Substitutions in a nanobody against a DUF1893 protein

The target is a DUF1893 domain-containing protein from Eubacteriales, possibly a single domain of it: MDLLEQAKKALEAEGVTFAAVSSCGEKKTSQKKGIAPMMEILAECPDFLQGAAVADQVIGKAAAFLLRKGGAKYLYAKIISEHALETLQNSGIAVSYGTKVPYIINRNKDGMCPMEQTVLSVTDVEEAYGKLQEKLRELSGRN

The starting binder is a 113-residue nanobody (VHH): DVQLVESGGGLVQPGGSLRLSCAASESIAGIKALAWYRQGPGEQRELVAVIFSSGKTIYADSVKGRFTISRDNAKNMVYLLMSNLRPEDTAVYYCNRLEAEPWGQGTQVTVSS

Folding the sequences together gives this model.
């Protein structure tokens, strides 16, 4: 079973929102929502995503930047935004998905996800990462 | 579970118009988001348009300016008005609550000269 199929299989488990399989076959899974799983990996084990396969329930532009920063090679997203697809274009990441959407919708189902909005006009990976770190601190009350 | 039944598809020439209808089995007034999706031959499914209970709408870039989604809560109807149709709009169109499964039968739209 190749790395991406392993990640997709791990995503099938109840409550799992994120699964990654490193180039060496090590697995990481999470039930946390949004960009939290990848932000934690990038902070705690920055090399883990290099050459990795990732499967995720929902990939927006913010998550796409994190995949590029981590050096991932394969992605499956059950739902992917058009902004994420654009961000991953020419990145060297092989992308597959179930459903394409214009942008990631917020939990209240009345507008855009805050993280999608935060990076909507960003093109630089390091700028995006910094803005996402700042936005997460803001939401946690650590401005 | 609310059932949503699509109708109004057909064969049209490029530049033509169609209005798709989606009839709900129950009240839609409390449903926060209703959507049209499409899947073309050999293609992955895509979200085409969303209408929220607030009246806000979202459109895929490929249809923006040509398609209009609307809802009539009193009649339990969702509509998709499609104008200036192109061959690439050929697809089965599905109406559903946002993020919901299962999918209905859909309605076929074919744009061909």
């Amino acid at each position: 079973m190749d790395l991406l199929e392993q990640a997709k299989k791990a995503l099938e488990a109840e409550g799992v929102t994120f699964a990654a399989v490193s180039s060496c076959g090590e697995k990481k899974t999470s039930q946390k929502k949004g960009i939290a799983p990848m932000m934690e990996i990038l902070a705690e084990c920055p090399d883990f995503l290099q050459g990795a396969a990732v499967a995720d329930q929902v990939i927006g532009k913010a998550a796409a930047f994190l995949l590029r920063k981590g050096g991932a090679k394969y992605l499956y997203a059950k739902i992917i935004s058009e902004h994420a697809l654009e961000t991953l274009q020419n990145s060297g990441i092989a992308v597959s998905y179930g459903t394409k959407v214009p942008y990631i919708i917020n939990r209240n189902k009345d507008g855009m996800c805050p993280m999608e909005q935060t990076v909507l006009s960003v093109t630089d990976v390091e700028e995006a990462y910094g803005k996402l770190q700042e936005k997460l601190r803001e939401l946690s009350g650590r401005n | 579970d609310v059932q949503l039944v699509e109708s109004g598809g057909g064969l049209v020439q490029p530049g033509g118009s169609l209005r798709l209808s989606c009839a709900a089995s129950e009240s839609i007034a409390g449903i926060k988001a209703l959507a049209w999706y499409r899947q073309g031959p050999g293609e992955q499914r895509e979200l085409v348009a969303v209408i929220f209970s607030s009246g806000k709408t979202i459109y895929a870039d490929s249809v923006k300016g040509r398609f209009t989604i609307s809802r009539d809560n009193a009649k339990n109807m969702v509509y998709l008005l499609m104008s200036n149709l192109r061959p690439e709009d050929t697809a089965v169109y599905y109406c559903n609550r946002l993020e919901a499964e299962p999918w209905g039968q859909g309605t076929q739209v074919t744009v061909s000269s």

Residues are numbered sequentially along each chain, not by an antibody scheme. Every structure and outcome here is a prediction, with no measured affinity behind it.

The site runs along a target strand containing Tyr97, Thr99, Lys100 and Val101, then into a loop from Pro102 to Asp110. The nanobody's framework lines the strand: its Gln44 hydrogen-bonds to the Tyr97 backbone, Arg45 and Leu47 make backbone hydrogen bonds with Lys100, and Glu46 forms a salt bridge with that lysine. Binder residues Phe52 and Ile58 in CDR2 and Leu98 in CDR3 gather around target Ile105. This design is the current lead at the outset, and each mutant is built from and compared with the lead of the moment.

The first mutant, K56P, replaces a CDR2 lysine that grazes target Asp110. Predicted affinity decreases, and the lead stays. The complex cannot be modelled reliably, perhaps because proline restricts the backbone of the binder's loop.

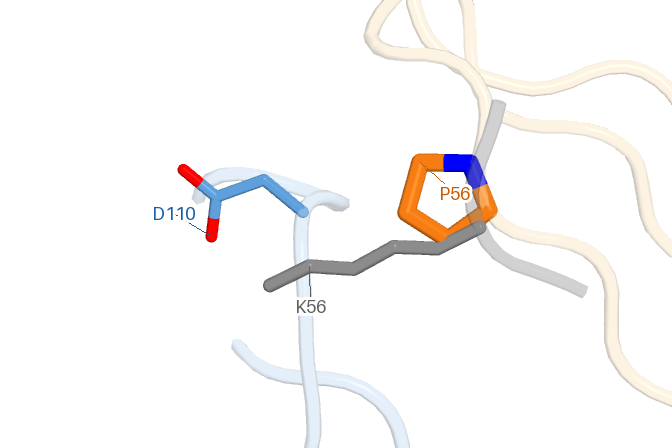
K56P near target Asp110, with the old side chain in gray, the new one in orange and target residues in blue. Each close-up shows one of several predicted models, with close polar atoms joined by dashes; the text goes by what most predictions agree on, which may be fewer bonds.

E99A shortens a CDR3 glutamate in marginal contact with target Lys109. The calculation strongly disfavors it. No dependable binding geometry emerges, and so faint a contact hardly explains a loss this large.

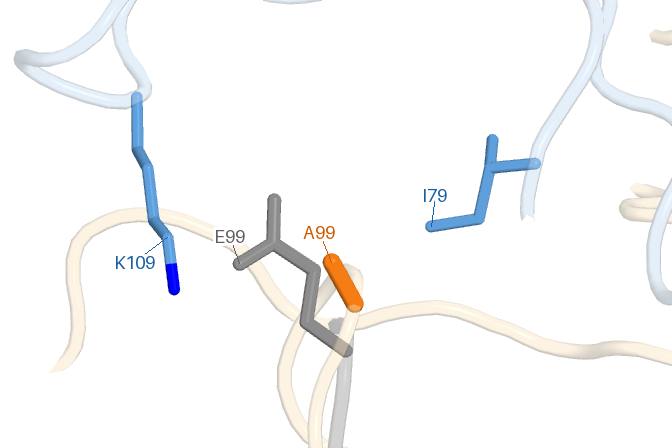
E99A with target Ile79 and Lys109.

L98Y puts an aromatic ring in place of the CDR3 leucine resting against target Ile105. Predicted affinity increases, and this mutant becomes the current lead. Tyr98 keeps the Ile105 contact, while binder Arg45 loses its hydrogen bond to target Thr99. The broader side chain may cover the hydrophobic surface more fully.

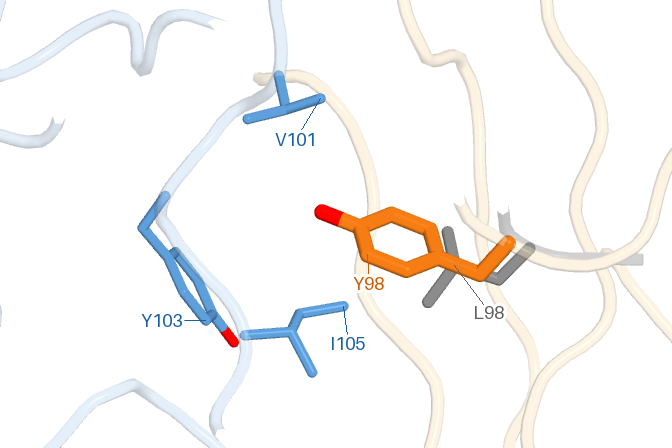
L98Y with target Val101, Tyr103 and Ile105.

E99A returns on the Tyr98 background, where the binder's glutamate lies against target Ile79. It is disfavored by the calculation, and again the binder's placement is uncertain. The two results suggest that the glutamate's length or charge helps position CDR3.

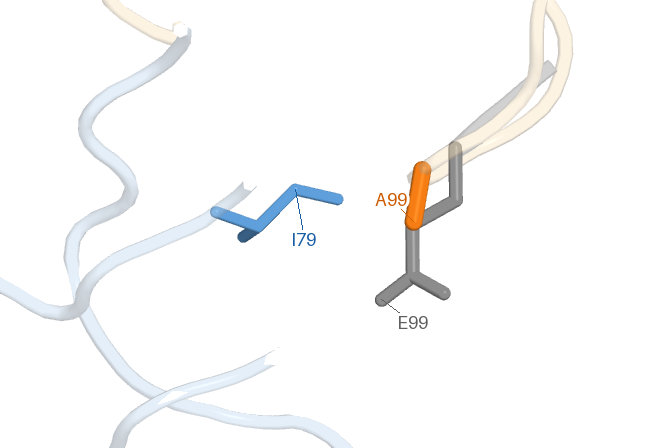
E99A beside target Ile79.

K32E reverses the charge of a CDR1 lysine that brushes target Asn108 and Lys109. Predicted affinity decreases sharply, with no trustworthy model of the complex. An acid might seem a natural partner for Lys109, so simple charge pairing does not account for this result.

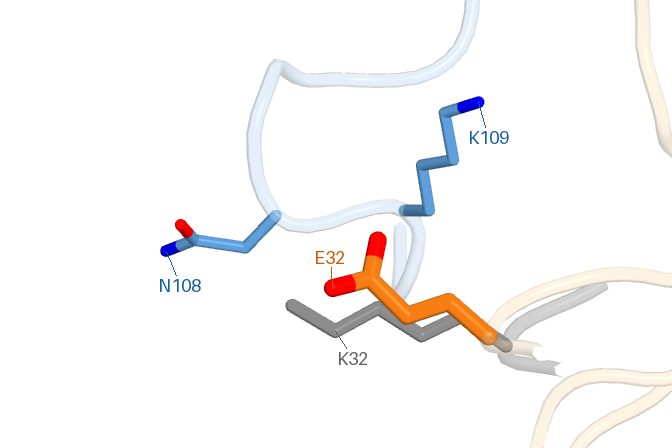
K32E with target Asn108 and Lys109.

I58M changes a CDR2 isoleucine that touches target Pro102, Tyr103 and Ile105. The calculation favors it, so Met58 joins Tyr98 in the current lead. The methionine contacts Tyr103 and Ile105. It gains no new partner, but its flexible, unbranched chain may fit this nonpolar patch more comfortably.

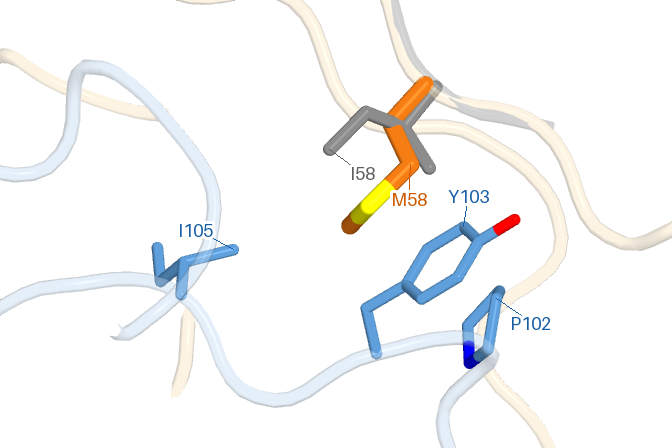
I58M with target Pro102, Tyr103 and Ile105.

F52E exchanges the CDR2 phenylalanine lying across target Ile105, Lys109 and Asp110 for an acid. The result is a large decrease in predicted affinity. The binder finds no reliable position, plausibly because a nonpolar face is lost and a negative charge arrives near Asp110.

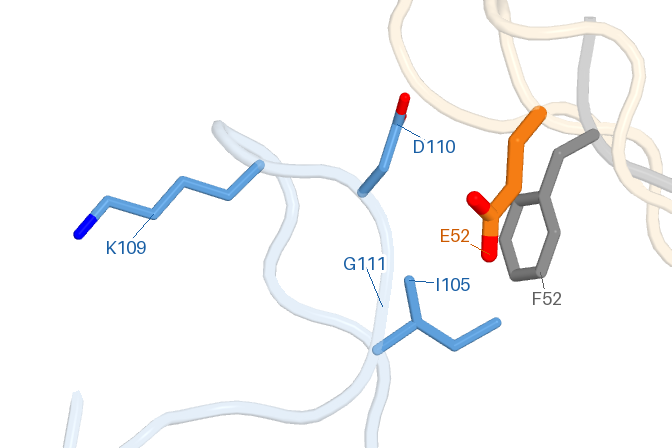
F52E with target Ile105, Lys109, Asp110 and Gly111.

F52L replaces the same ring, which spans target Ile105, Lys109 and Asp110, with a smaller hydrophobic group. This too is heavily disfavored by the calculation. Leu52 still meets Lys109 and Asp110 but no longer reaches Ile105. Hydrophobicity alone seems insufficient without the ring's reach and flat shape.

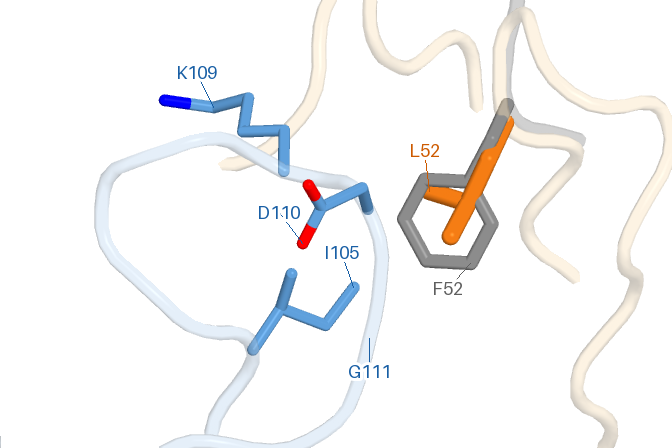
F52L with target Ile105, Lys109, Asp110 and Gly111.

Y98F removes only the hydroxyl from the binder tyrosine that contacts target Ile105. Predicted affinity decreases steeply, and the binding geometry becomes uncertain. Ring size therefore cannot be the whole story of Tyr98. The hydroxyl appears to matter, although the lead shows no hydrogen bond that would explain why.

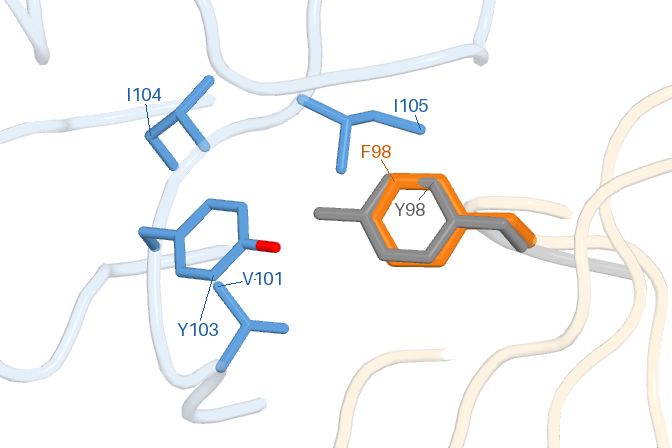
Y98F with target Val101, Tyr103, Ile104 and Ile105.

Y98G removes the entire side chain that sits against target Ile105. The calculation disfavors this by a wide margin and yields no credible complex. Glycine probably leaves a gap and loosens CDR3.

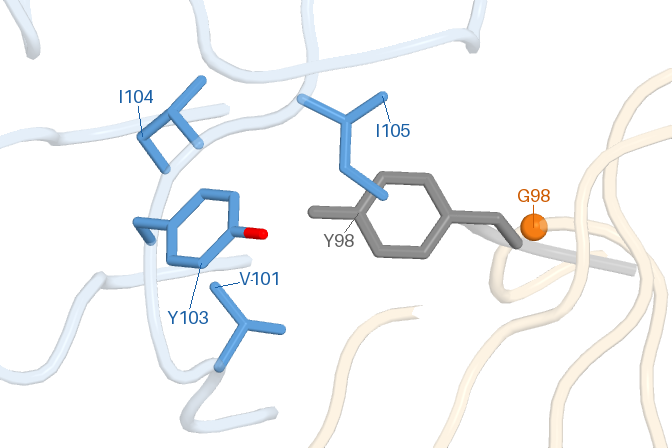
Y98G with target Val101, Tyr103, Ile104 and Ile105.

K56S puts a small polar residue in place of the binder lysine at the edge of target Asp110. Predicted affinity is essentially unchanged, and the lead is kept. Ser56 makes no lasting contact with the target. The lysine thus seems dispensable, which suggests that the earlier trouble came from proline itself.

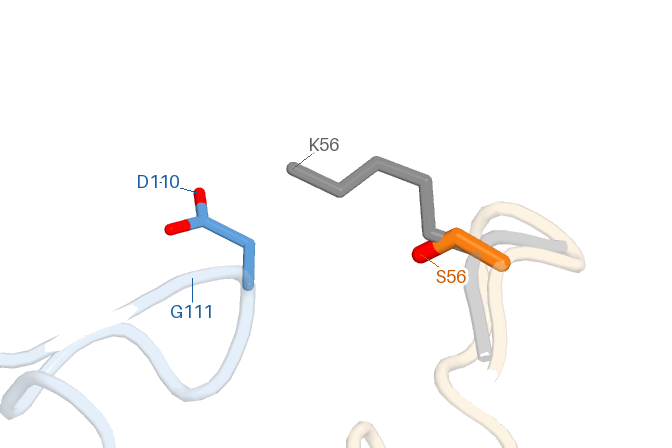
K56S near target Asp110 and Gly111.

Y98N swaps the binder tyrosine beside target Ile105 for a short amide. A large decrease in predicted affinity follows, and the binder cannot be placed with confidence. Together with Y98F, this suggests that neither a polar group nor a ring is enough alone, whereas tyrosine offers both.

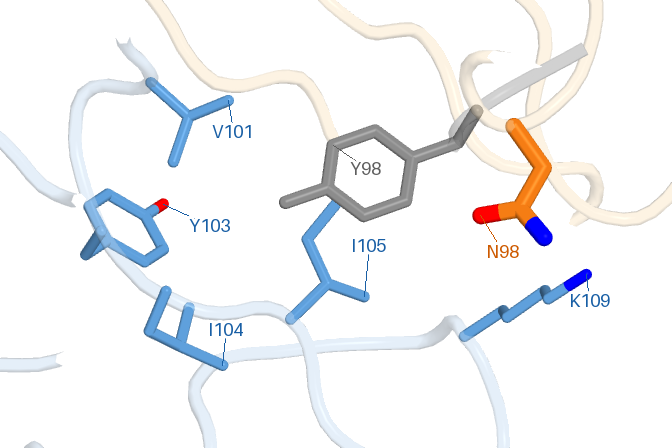
Y98N with target Val101, Tyr103, Ile104, Ile105 and Lys109.

F52Q introduces a neutral polar side chain where the binder's ring covers target Ile105, Lys109 and Asp110. It is strongly disfavored by the calculation, and no convincing arrangement results. Since glutamine is uncharged, loss of the ring is the likelier common cause of the decreases at this position.

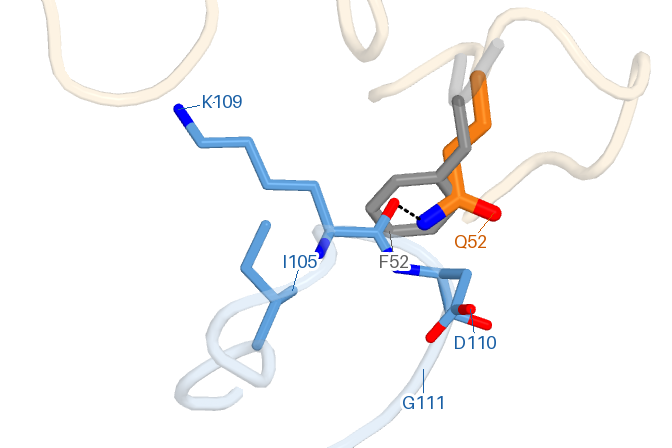
F52Q with target Ile105, Lys109, Asp110 and Gly111.

K32T shortens the CDR1 lysine, which in the current lead rests against target Lys109. Predicted affinity decreases. Thr32 retains that contact, so the cause is unclear, though both replacements here give up lysine's length and positive charge.

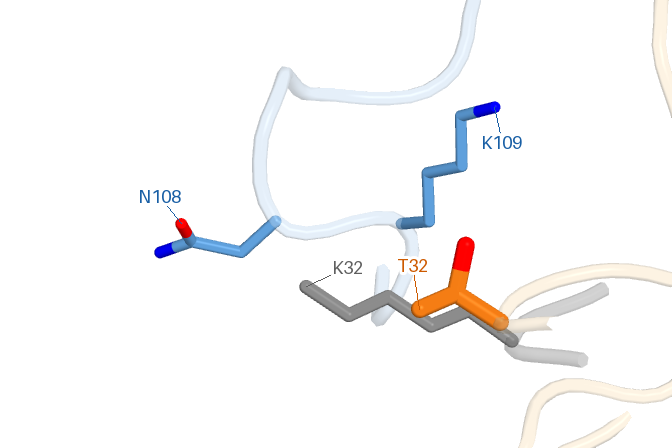
K32T with target Asn108 and Lys109.

V50L enlarges a CDR2 valine that has no persistent contact with the target. Predicted affinity increases greatly, and the current lead now carries Leu50, Met58 and Tyr98. Leu50 has no persistent target contact either, so direct interactions do not explain the gain. It may act within the nanobody, supporting nearby side chains that face the target.

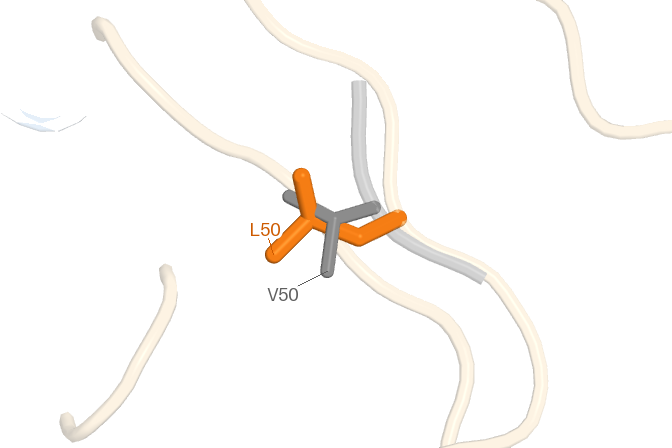
V50L, with no target residue close enough to be drawn.

M58N places a short polar residue where the lead's methionine now touches target Pro102, Tyr103 and Ile105. The calculation disfavors it, and Met58 stays. Asn58 keeps only the Tyr103 contact. Binder Tyr98 gains a contact with target Val101 and a hydrogen bond to the Tyr103 backbone, but these apparently do not make up for the lost nonpolar coverage.

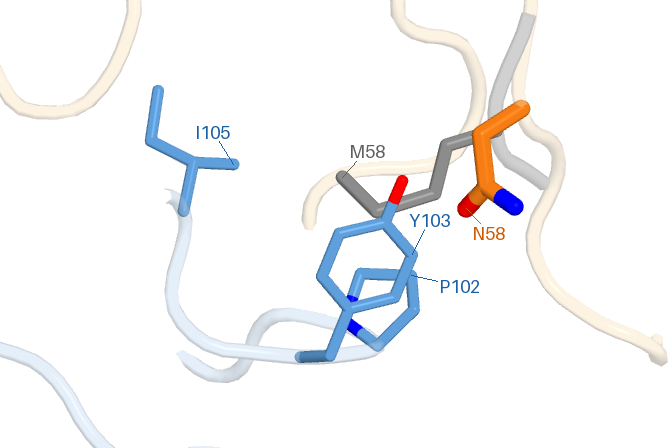
M58N with target Pro102, Tyr103 and Ile105.

F52Q is repeated on the Leu50 background, again replacing the ring that meets target Ile105, Lys109 and Asp110. Once more, predicted affinity decreases sharply. This time Gln52 touches Lys109 and Asp110 and hydrogen-bonds to the Lys109 backbone, while binder Glu101 gains a contact with target Lys78. As with leucine at this position, the Ile105 contact is missing, and the new hydrogen bond seems a poor exchange for it.

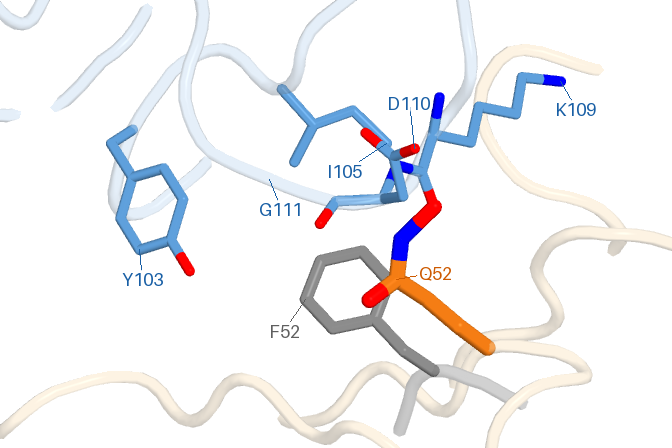
F52Q with target Tyr103, Ile105, Lys109, Asp110 and Gly111.

The best design overall combines V50L, I58M and L98Y, with a confidently modelled interface and a predicted affinity far above that of the start: DVQLVESGGGLVQPGGSLRLSCAASESIAGIKALAWYRQGPGEQRELVALIFSSGKTMYADSVKGRFTISRDNAKNMVYLLMSNLRPEDTAVYYCNRYEAEPWGQGTQVTVSS

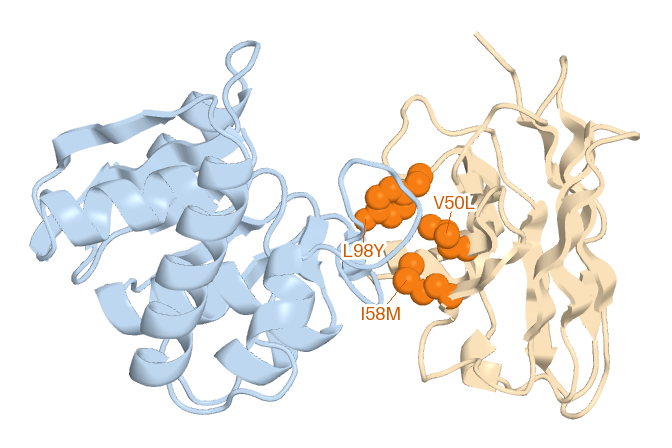
The whole final complex, with the target in pale blue, the binder in pale orange and the side chains that differ from the start as orange spheres.

For this target, the predictions favor a binder that covers Ile105 from several sides. That means phenylalanine at binder position 52, tyrosine with its hydroxyl at 98, and a long nonpolar side chain such as methionine at 58. Leucine is favored over valine at 50, even without direct contact. At the rim, the calculation prefers to keep binder Lys32 against target Lys109 and binder Glu99 against target Ile79.

The final model also keeps the framework along the target strand, with binder Gln44, Arg45 and Leu47 hydrogen-bonded to its backbone, and shows a salt bridge from binder Glu101 to target Lys78. None of those positions was varied, so their individual worth is untested. The predictions argue against losing the ring at 52, replacing the tyrosine at 98, putting a short polar residue at 58, or swapping out Lys32 or Glu99. Position 56 tolerates serine, but proline is disfavored there.